A leucine on a helix of the target, an RNA-binding protein from Methanosarcina, lies surrounded by nonpolar side chains from the light chain of an antibody Fv. All structures and binding outcomes here are computed predictions, not measurements.

Target sequence: MPIETYLIKVAETATALQVQGILKAVLGSGGRIEMVAGRTIIASLDSSSAEIVRKTQGVALAGGINFRGRKVPKIVKKVSDEKQAGS

Starting Fv: VH: QVQLVQSGAEVKKPGASVKVSCKASGYTFTRHDMHWVRQAPGQGLEWMGYIIPYSGITSYHQNFKDRVTMTRDTSISTAYMELSRLRSDDTAVYYCARLGPGGGSISQLDIWGQGTTVTVSS VL: DIVMSQSPSSLSASVGDRVTITCKSSQSIYDSDLFINLLAWYQQKPGKSPKLLIYWASSLESGVPDRFSGSGSGTDFTLTISSLQPEDFATYYCQQSYSGRTFGQGTKLEIK

Predicted complex (target, then binder):
């Protein structure tokens, strides 16, 4: 299955446990979290894993996003790179 | 079976360089960042930095950034850490450690190599 | 760097004992966007590489016995072994991943 980039919108009503559940669903599928901004998570997943994430409690939306010819997934603001000092 | 196998022990003189290899197997090498951690005799763990194998991008702890170079060869699933201008307090066991799924700060070092002892003595 | 301070530095205990080890960070390591504490616990036996036990302060890594548990939030964290086994005698490290990665100095757990 090809790895694609997905936008995951977390429901405004989602609890902390539901957010952790979403993260565990991404981790359990071998996915990678590329960026977090508020209630939006950008993740790299295959399509079967994305379907599992889409059905996870607290997910409002999970849809593929196409970075072809523009902003690279290694972009600018990755949670890990900003939380790890240096550069 | 997921494992990281490191190169053998090294004995170096002050001023020399050492390059430690770390060969990954049992998982997709390019999907997991590779971290390096060292441990001086009788001491705790010291994080040195990481490489993103897909892109080759690195991030080094401030204490090492003038002397460390991390590289990889994706064709043989192998990461490398080179430390230059060695001094006696660089004597340590050097570990490679895989960053678990999810990436970045939310993930932890879930698979470790066996360690490579580097001894720096005059 | 965020400083991680462990307590105690060493302790002796008997098989079957309940053991607690604490870890304190110099600043909060709670991620308010993800609702997780970016703290892990590792076990290291003599001559061996470290082994991940706990991530996100309280989540148990796969294959780790459930006598291990983690708790705490913000700056104060605890690793608990509910009933100590012979194979649990080791050095334990906490590690933050909020800003870079910093390990605590370790807690050596010895058999009594």
């Amino acid at each position: 299955m090809p790895i694609e980039t997905y936008l995951i919108k977390v429901a405004e009503t989602a609890t902390a446990l539901q957010v952790q559940g979403i993260l565990k669903a991404v981790l359990g599928s071998g996915g990678r979290i590329e960026m977090v901004a508020g209630r939006t998570i950008i993740a790299s997943l295959d399509s079967s894993s994305a379907e599992i994430v889409r059905k996870t409690q607290g997910v409002a939306l999970a849809g593929g996003i196409n970075f072809r010819g523009r902003k690279v997934p290694k972009i600018v603001k990755k949670v890990s790179d900003e939380k790890q000092a240096g550069s | 079976q997921v494992q990281l196998v490191q190169s053998g022990a090294e004995v170096k003189k002050p001023g020399a360089s050492v390059k430690v290899s770390c060969k990954a197997s049992g998982y997709t090498f390019t999907r997991h960042d590779m971290h390096w951690v060292r441990q001086a005799p009788g001491q705790g763990l010291e994080w040195m930095g990481y490489i993103i194998p897909y892109s080759g991008i690195t991030s080094y702890h401030q204490n090492f950034k003038d002397r460390v170079t991390m590289t990889r060869d994706t064709s043989i699933s192998t990461a490398y850490m080179e430390l230059s201008r060695l001094r006696s307090d660089d004597t340590a066991v050097y570990y490679c450690a895989r960053l678990g799924p999810g990436g970045g700060s939310i993930s932890q070092l879930d698979i470790w190599g066996q360690g490579t002892t580097v001894t720096v003595s005059s | 760097d965020i400083v991680m301070s462990q307590s105690p530095s060493s302790l002796s205990a008997s098989v079957g004992d309940r053991v607690t080890i604490t870890c304190k960070s110099s600043q909060s390591i709670y991620d308010s966007d993800l609702f997780i504490n970016l703290l892990a616990w590792y076990q290291q036996k003599p001559g061996k590489s470290p082994k991940l036990l706990i991530y996100w302060a309280s989540s148990l890594e796969s294959g780790v016995p459930d006598r291990f548990s983690g708790s705490g939030s913000g700056t104060d964290f605890t690793l608990t072994i509910s009933s100590l086994q012979p194979e649990d005698f080791a050095t334990y490290y906490c590690q933050q991943s909020y800003s870079g990665r910093t390990f605590g100095q370790g807690t050596k757990l010895e058999i009594k």

HC and LC mark the binder's heavy and light chains, each numbered sequentially. Residues without either label belong to the target.

That leucine, Leu23, meets LC Leu34, LC Ile36 and LC Trp56. Nearby, CDR-H3 pairs its backbone with target Gly31 and Ile33, and HC Asp33 forms a salt bridge with Arg32. This Fv is the initial working design, and replacements carry forward only where stated.

## Candidate 1

Serine in place of HC Arg31, phenylalanine in place of HC Ser59 and leucine in place of HC Gly102 send predicted binding sharply downward. No reliable pose emerges. Beforehand, HC Arg31 rests against target Ile3, and HC Gly102 hydrogen-bonds to the backbone of Gly31 and Ile33. Leucine may crowd that close approach, though its effect is not isolated.

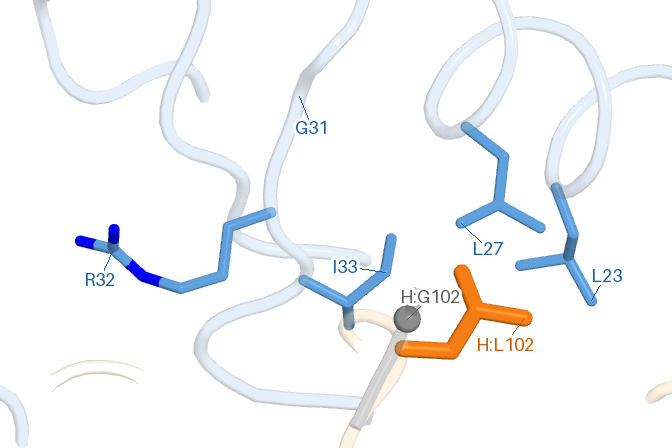
Leucine in place of HC Gly102 near target Gly31 and Ile33, with the old residue gray, the new orange and the target blue. These views use one predicted model apiece and draw its polar contacts as dashes; the text follows the consensus of the predictions, so the two can differ.

## Candidate 2

In terms of predicted binding, proline in place of LC Asp33 with isoleucine in place of LC Leu34 is a large step backward. In the working design, the aspartate grazes target Val36 and Gly38, while the leucine covers Leu23 and Val36. The new contacts are uncertain, but a rigid proline beside a beta-branched residue could distort CDR-L1.

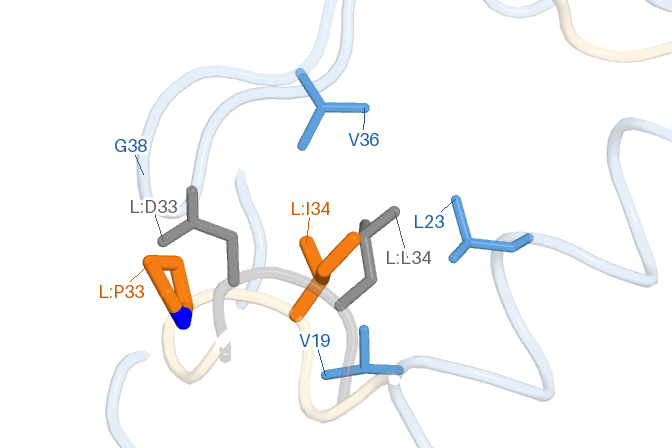
Proline and isoleucine at LC 33 and 34, near target Leu23, Val36 and Gly38.

## Candidate 3

With glycine in place of HC Pro101, threonine in place of LC Phe35 and phenylalanine in place of LC Tyr98, the modelled interaction is severely undermined. The original rings lie against target Leu27, Ala16 with Val19, and Lys83, respectively. Lost nonpolar surface is a possible cause, with no dependable structure to confirm it.

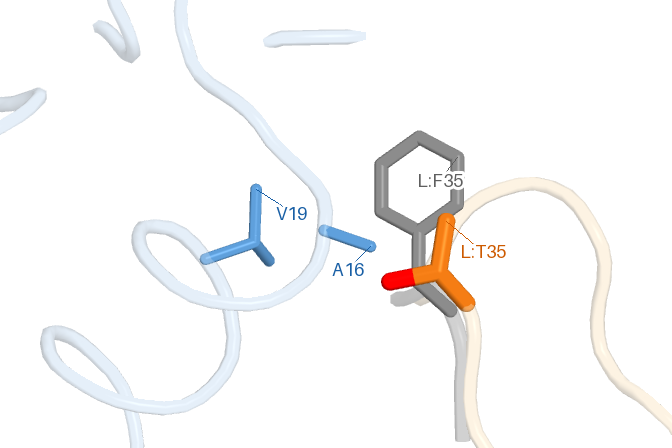
Threonine at LC 35, overlaid on the earlier pose beside target Ala16 and Val19.

## Candidate 4

The predicted interface with glutamate in place of HC Asp33 and leucine in place of LC Gly100 is less stable. The aspartate pairs with target Arg32, and the glycine skims Lys83. Glutamate keeps the charge, but its extra length may spoil the pairing; this candidate's own geometry is unresolved.

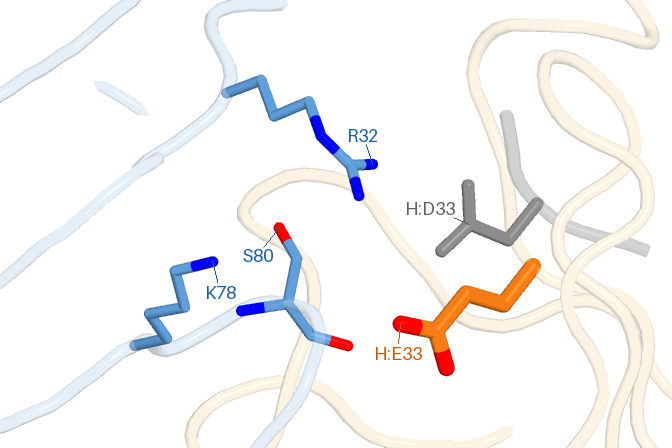
Glutamate at HC 33, near target Arg32, Lys78 and Ser80.

## Candidate 5

Leucine in place of HC Ile106 and tyrosine in place of LC Ile36 move expected binding steeply downward. The HC isoleucine sits on target Ile33, and the LC one on Gln20 and Leu23. The variant cannot be placed with confidence, but both substitutes retain nonpolar surface, so shape may matter as well as hydrophobicity.

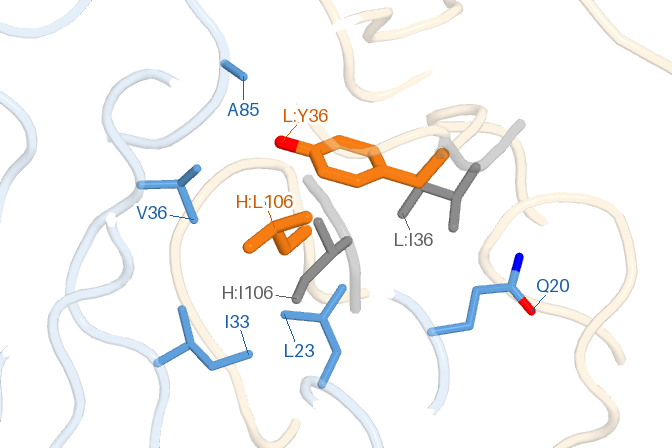
Leucine at HC 106 and tyrosine at LC 36, near target Gln20, Leu23 and Ile33.

## Candidate 6

For predicted binding, glutamate in place of LC Asp31, tyrosine in place of LC Phe35 and aspartate in place of LC Ser59 together improve on the working design. All three carry forward.

In a shifted pose, LC Glu31 bridges to target Lys83, where the shorter aspartate has no lasting partner. LC Asp59 turns a glancing contact with Lys24 into a salt bridge. LC Tyr35 keeps the packing on Ala16 and Val19 and the backbone hydrogen bond to Gln20. Matching acids to lysines plausibly explains the gain.

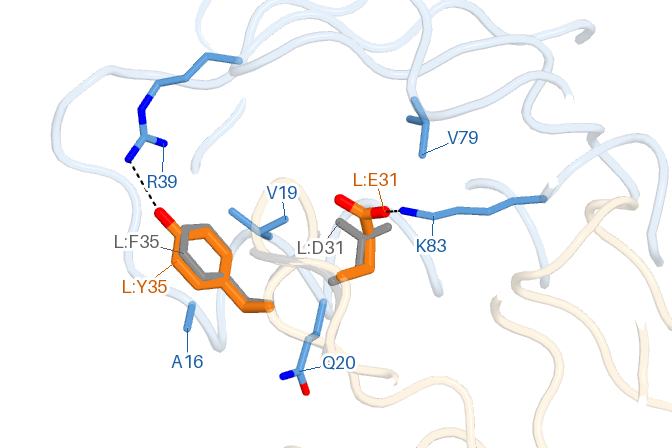
Glutamate at LC 31 and tyrosine at LC 35, near target Ala16, Val19 and Lys83.

## Candidate 7

With asparagine in place of HC Gly102, aspartate in place of HC Ser105 and tyrosine in place of LC Gly100, the computed interaction is greatly weakened. No trustworthy pose results. Both original HC residues make backbone hydrogen bonds, the glycine to target Gly31 and Ile33 and the serine to Lys83. As with leucine, a side chain at HC 102 may obstruct this pairing.

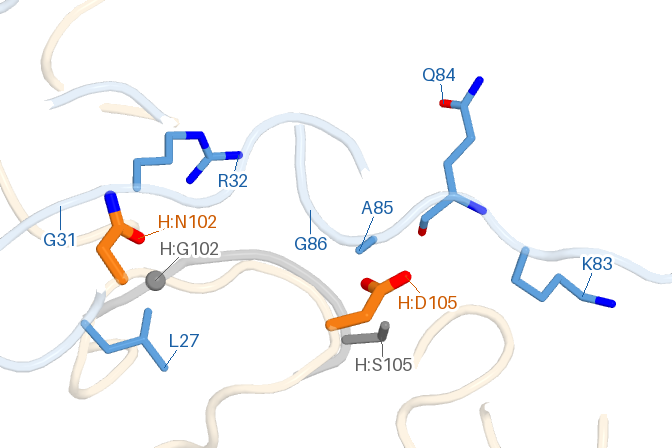
Asparagine at HC 102 and aspartate at HC 105, near target Gly31 and Lys83.

## Candidate 8

The modelled interface with threonine in place of HC Ser59 and phenylalanine in place of both LC Leu34 and LC Gly100 is plausibly as stable as before. The pose moves, yet LC Phe34 covers target Leu23 and Val36 as leucine does, suggesting room for a ring. LC Phe100 gains contact with Glu82, while HC 59 loses a faint one with Ala85. The working design stands.

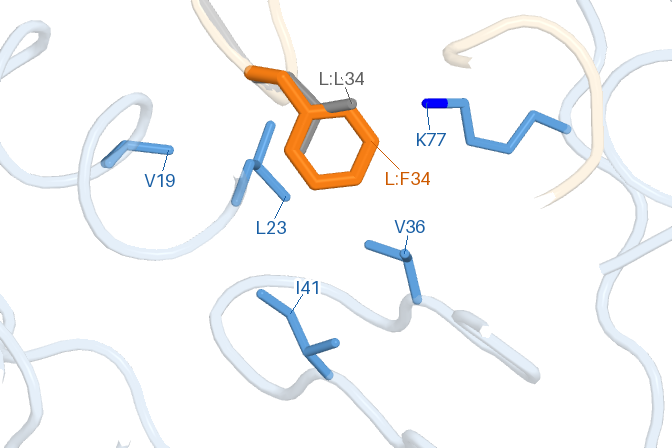
Phenylalanine at LC 34, near target Leu23, Val36 and Ile41.

## Candidate 9

Tyrosine in place of HC Ser59 and glutamine in place of HC Gly103 drive predicted binding far downward. The tyrosine finds no steady partner. The glutamine lies against target Arg32, which glycine only brushes, and HC Ile106 reaches Val79. However, the binder shifts and HC Gly102 loses its backbone bond to Ile33. The added packing may come at the cost of the loop's fit.

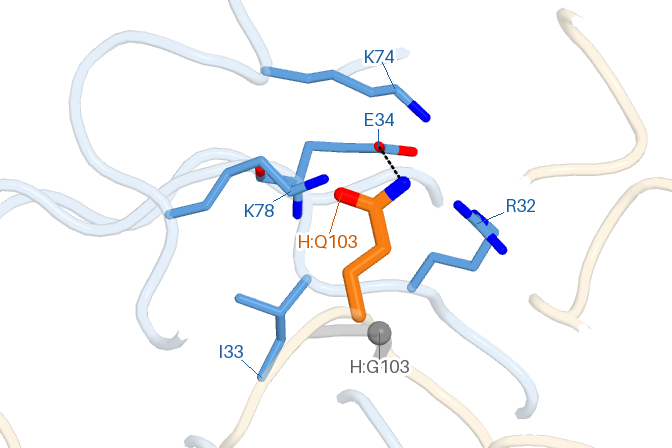
Glutamine at HC 103 near target Arg32 and Ile33, with the old binder overlaid on the new pose.

## Candidate 10

In expected binding, tyrosine in place of both HC Gly103 and LC Leu34, with serine in place of LC Tyr35, is a major step backward. The new arrangement is unclear. Serine is probably too small to cover target Ala16 and Val19 as the ring does, and the tyrosines may fit poorly beside Arg32 and Leu23.

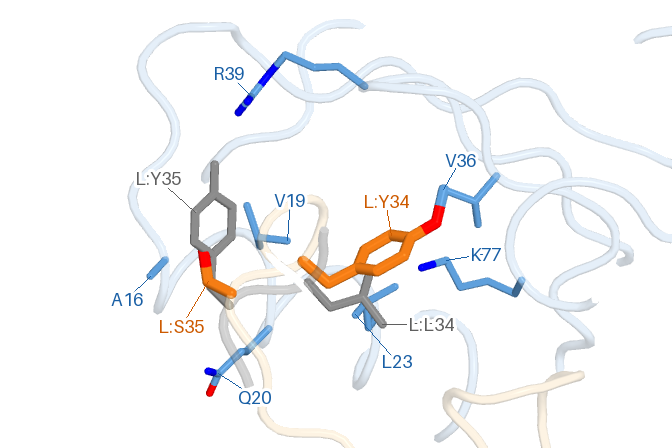
Tyrosine and serine at LC 34 and 35, near target Ala16, Val19 and Leu23.

## Candidate 11

With glutamate in place of HC Asp33, threonine in place of HC Gly104 and tyrosine in place of LC Glu31, the predicted interaction is undermined. As the pose changes, HC 104 trades a backbone hydrogen bond to target Ser87 for packing on Ile33, and LC 31 trades its Lys83 salt bridge for packing on Val36 and Lys78. HC Glu33 merely grazes Arg32 and Ile75, losing the salt bridge, which again suggests that the shorter acid fits better.

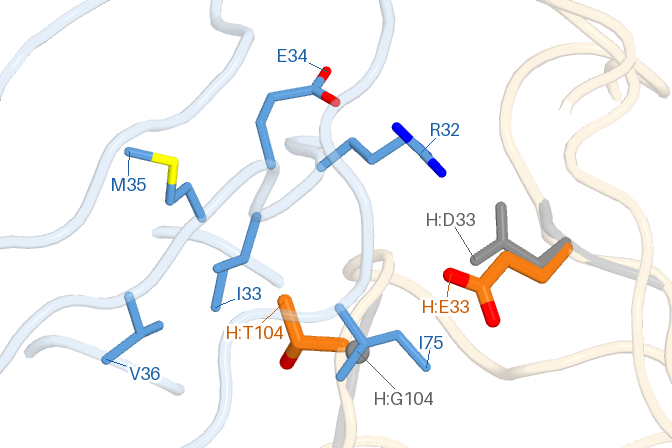
Glutamate at HC 33 and threonine at HC 104 near target Arg32 and Ile33, with the old binder overlaid on the new pose.

## Candidate 12

The computed interface with asparagine in place of LC Tyr55 and leucine in place of LC Gly100 is less stable. Framework position LC 55 loses its light touch on target Lys24. The binder resettles with the leucine against Gln84, HC Tyr50 against Asp81 and HC Ser105 hydrogen-bonded to Val79. These changes, mostly gains, do not explain the decline.

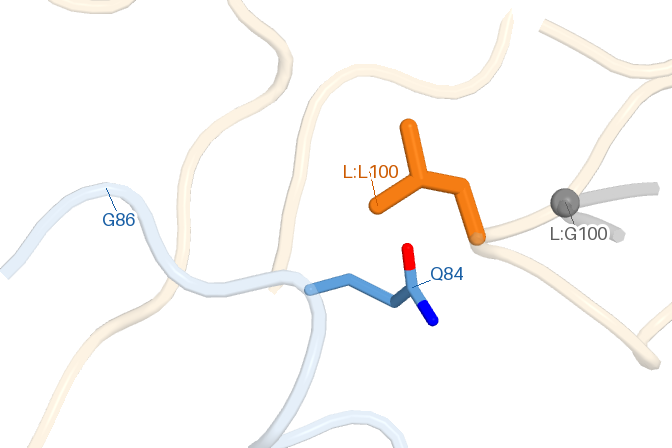
Leucine at LC 100, near target Gln84 and Gly86.

## Candidate 13

Aspartate in place of LC Glu31 and phenylalanine in place of LC Tyr35 leave predicted binding about level. The pose shifts, the salt bridge to target Lys83 disappears and LC Asp33 settles against Gly38, while phenylalanine keeps the tyrosine's contacts. This candidate differs from the start only by LC Asp59, so that acid, facing Lys24, appears sufficient for the gain in candidate 6. The working design stays unchanged.

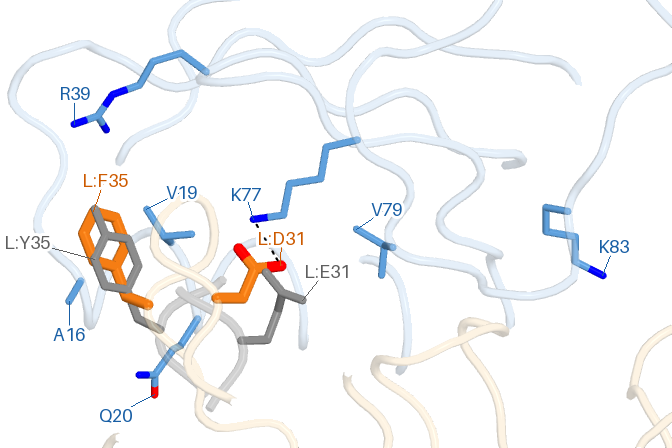
Aspartate at LC 31 and phenylalanine at LC 35, near target Ala16, Val19 and Lys83.

## Candidate 14

In terms of modelled binding, asparagine in place of HC Tyr50 with lysine in place of LC Ser99 is an improvement, and both carry forward. The tyrosine's contacts with target Ala85 and Gly86 and the serine's hydrogen bond to Glu82 give way to faint contacts with Asp81 and Gln84, respectively.

The benefit may lie in the altered pose, which brings HC Ile106 onto Val79 and LC Glu31 onto Lys77, although it also puts HC Asp33 near the like-charged Asp81.

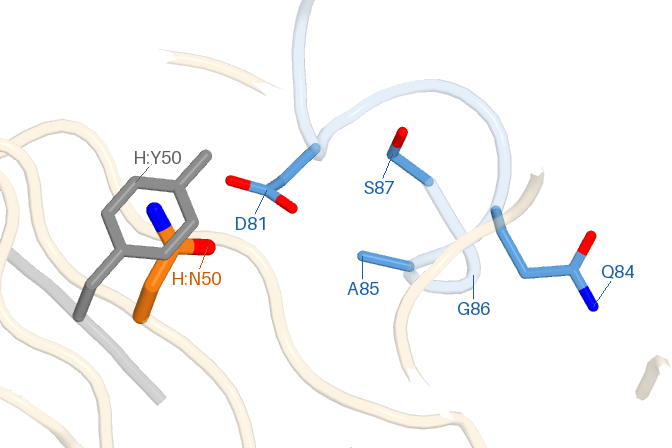
Asparagine at HC 50, near target Asp81, Ala85 and Gly86.

## Candidate 15

With glycine in place of HC Ser105 and serine in place of LC Lys99, the expected interaction is weakened. HC 105 still skims target Val79 through Asp81 but no longer Lys83, and LC 99 loses its marginal contact with Gln84. Such small changes explain little, though removing a positive charge near the acidic Asp81 and Glu82 could contribute.

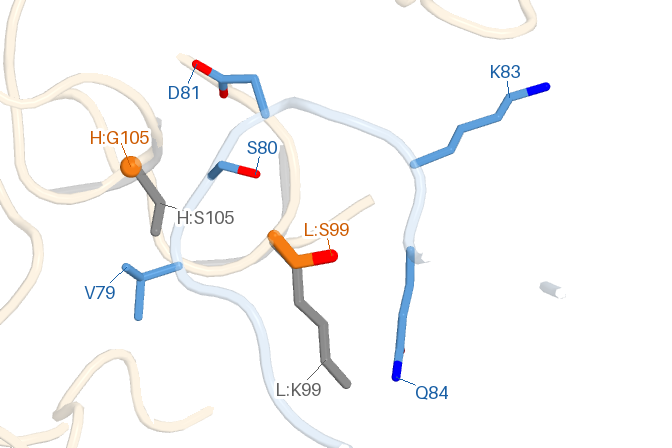
Glycine at HC 105 and serine at LC 99, near target Val79, Asp81 and Gln84.

## Candidate 16

The predicted interface with leucine in place of HC Ser105, tyrosine in place of LC Ile36 and isoleucine in place of LC Trp56 is far less stable. No pose is well defined. Both original LC residues cover target Gln20 and Leu23, and the tryptophan also spans Lys24. Reshaping this pair may loosen the fit to the helix, while leucine may crowd the stretch around Val79.

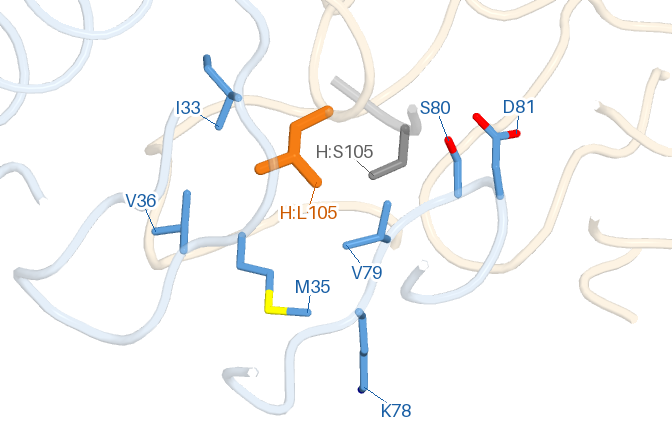
Leucine at HC 105, near target Val79, Ser80 and Asp81.

## Candidate 17

Glycine in place of HC Ser105 and serine in place of HC Gln108 move predicted binding upward, and both are kept. HC 105 goes from loose contact to a backbone hydrogen bond with target Val79, while HC 108 has no steady partner before or after. HC Arg31 gains Ile3 and a salt bridge to Asp46, and HC Ile52 meets Arg32, although HC Gly102 loses its bond to Ile33.

The same glycine appears in candidate 15, so any benefit seems to depend on context, perhaps HC Ser108 or the retained LC Lys99.

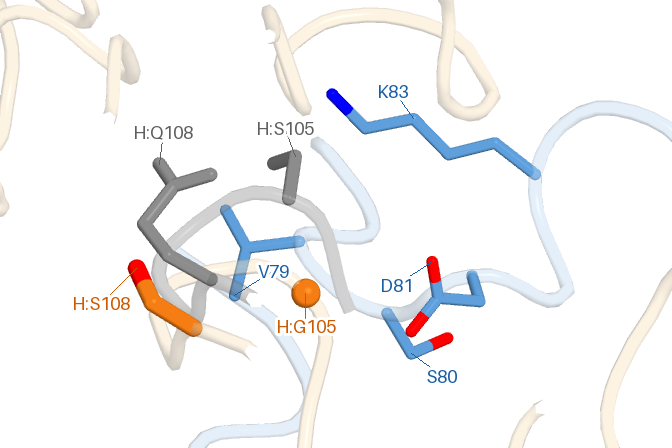
Glycine at HC 105 and serine at HC 108, with target Val79, Ser80 and Asp81.

## The resulting design

Candidate 17 is the best overall, with predicted binding far better than the start. It carries HC Asn50, HC Gly105, HC Ser108, LC Glu31, LC Tyr35, LC Asp59 and LC Lys99.

Final Fv: VH: QVQLVQSGAEVKKPGASVKVSCKASGYTFTRHDMHWVRQAPGQGLEWMGNIIPYSGITSYHQNFKDRVTMTRDTSISTAYMELSRLRSDDTAVYYCARLGPGGGGISSLDIWGQGTTVTVSS VL: DIVMSQSPSSLSASVGDRVTITCKSSQSIYESDLYINLLAWYQQKPGKSPKLLIYWASDLESGVPDRFSGSGSGTDFTLTISSLQPEDFATYYCQQSYKGRTFGQGTKLEIK

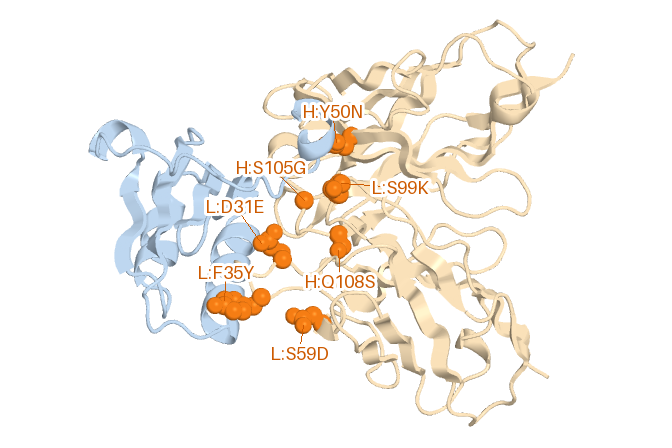
The whole complex, with the target pale blue, the binder pale orange and side chains that differ from the start as orange spheres.

## What the target wants

The predictions favor nonpolar cover for the target helix around Leu23: leucine or phenylalanine at LC 34, phenylalanine or tyrosine at LC 35, isoleucine at LC 36 and tryptophan at LC 56. HC Pro101 and HC Ile106 extend that cover across Leu27, Ile33 and Val79.

Around this patch, they favor acids facing basic residues. LC Asp59 opposite Lys24 has the clearest support, and aspartate appears to suit Arg32 better than glutamate at HC 33. LC Glu31 and LC Asp33 both end up paired with Lys77. In CDR-H3, glycines at HC 102, 103 and 105 bond to the target backbone at Leu27, Gly31 and Val79. HC Gly105 is favored together with HC Ser108, and HC Asn50 together with LC Lys99.

The predictions disfavor added bulk at HC 102 through 104, small polar residues at LC 35, tyrosine at LC 36, and proline with isoleucine at LC 33 and 34. Each of these appears alongside other replacements, so individual blame remains an inference.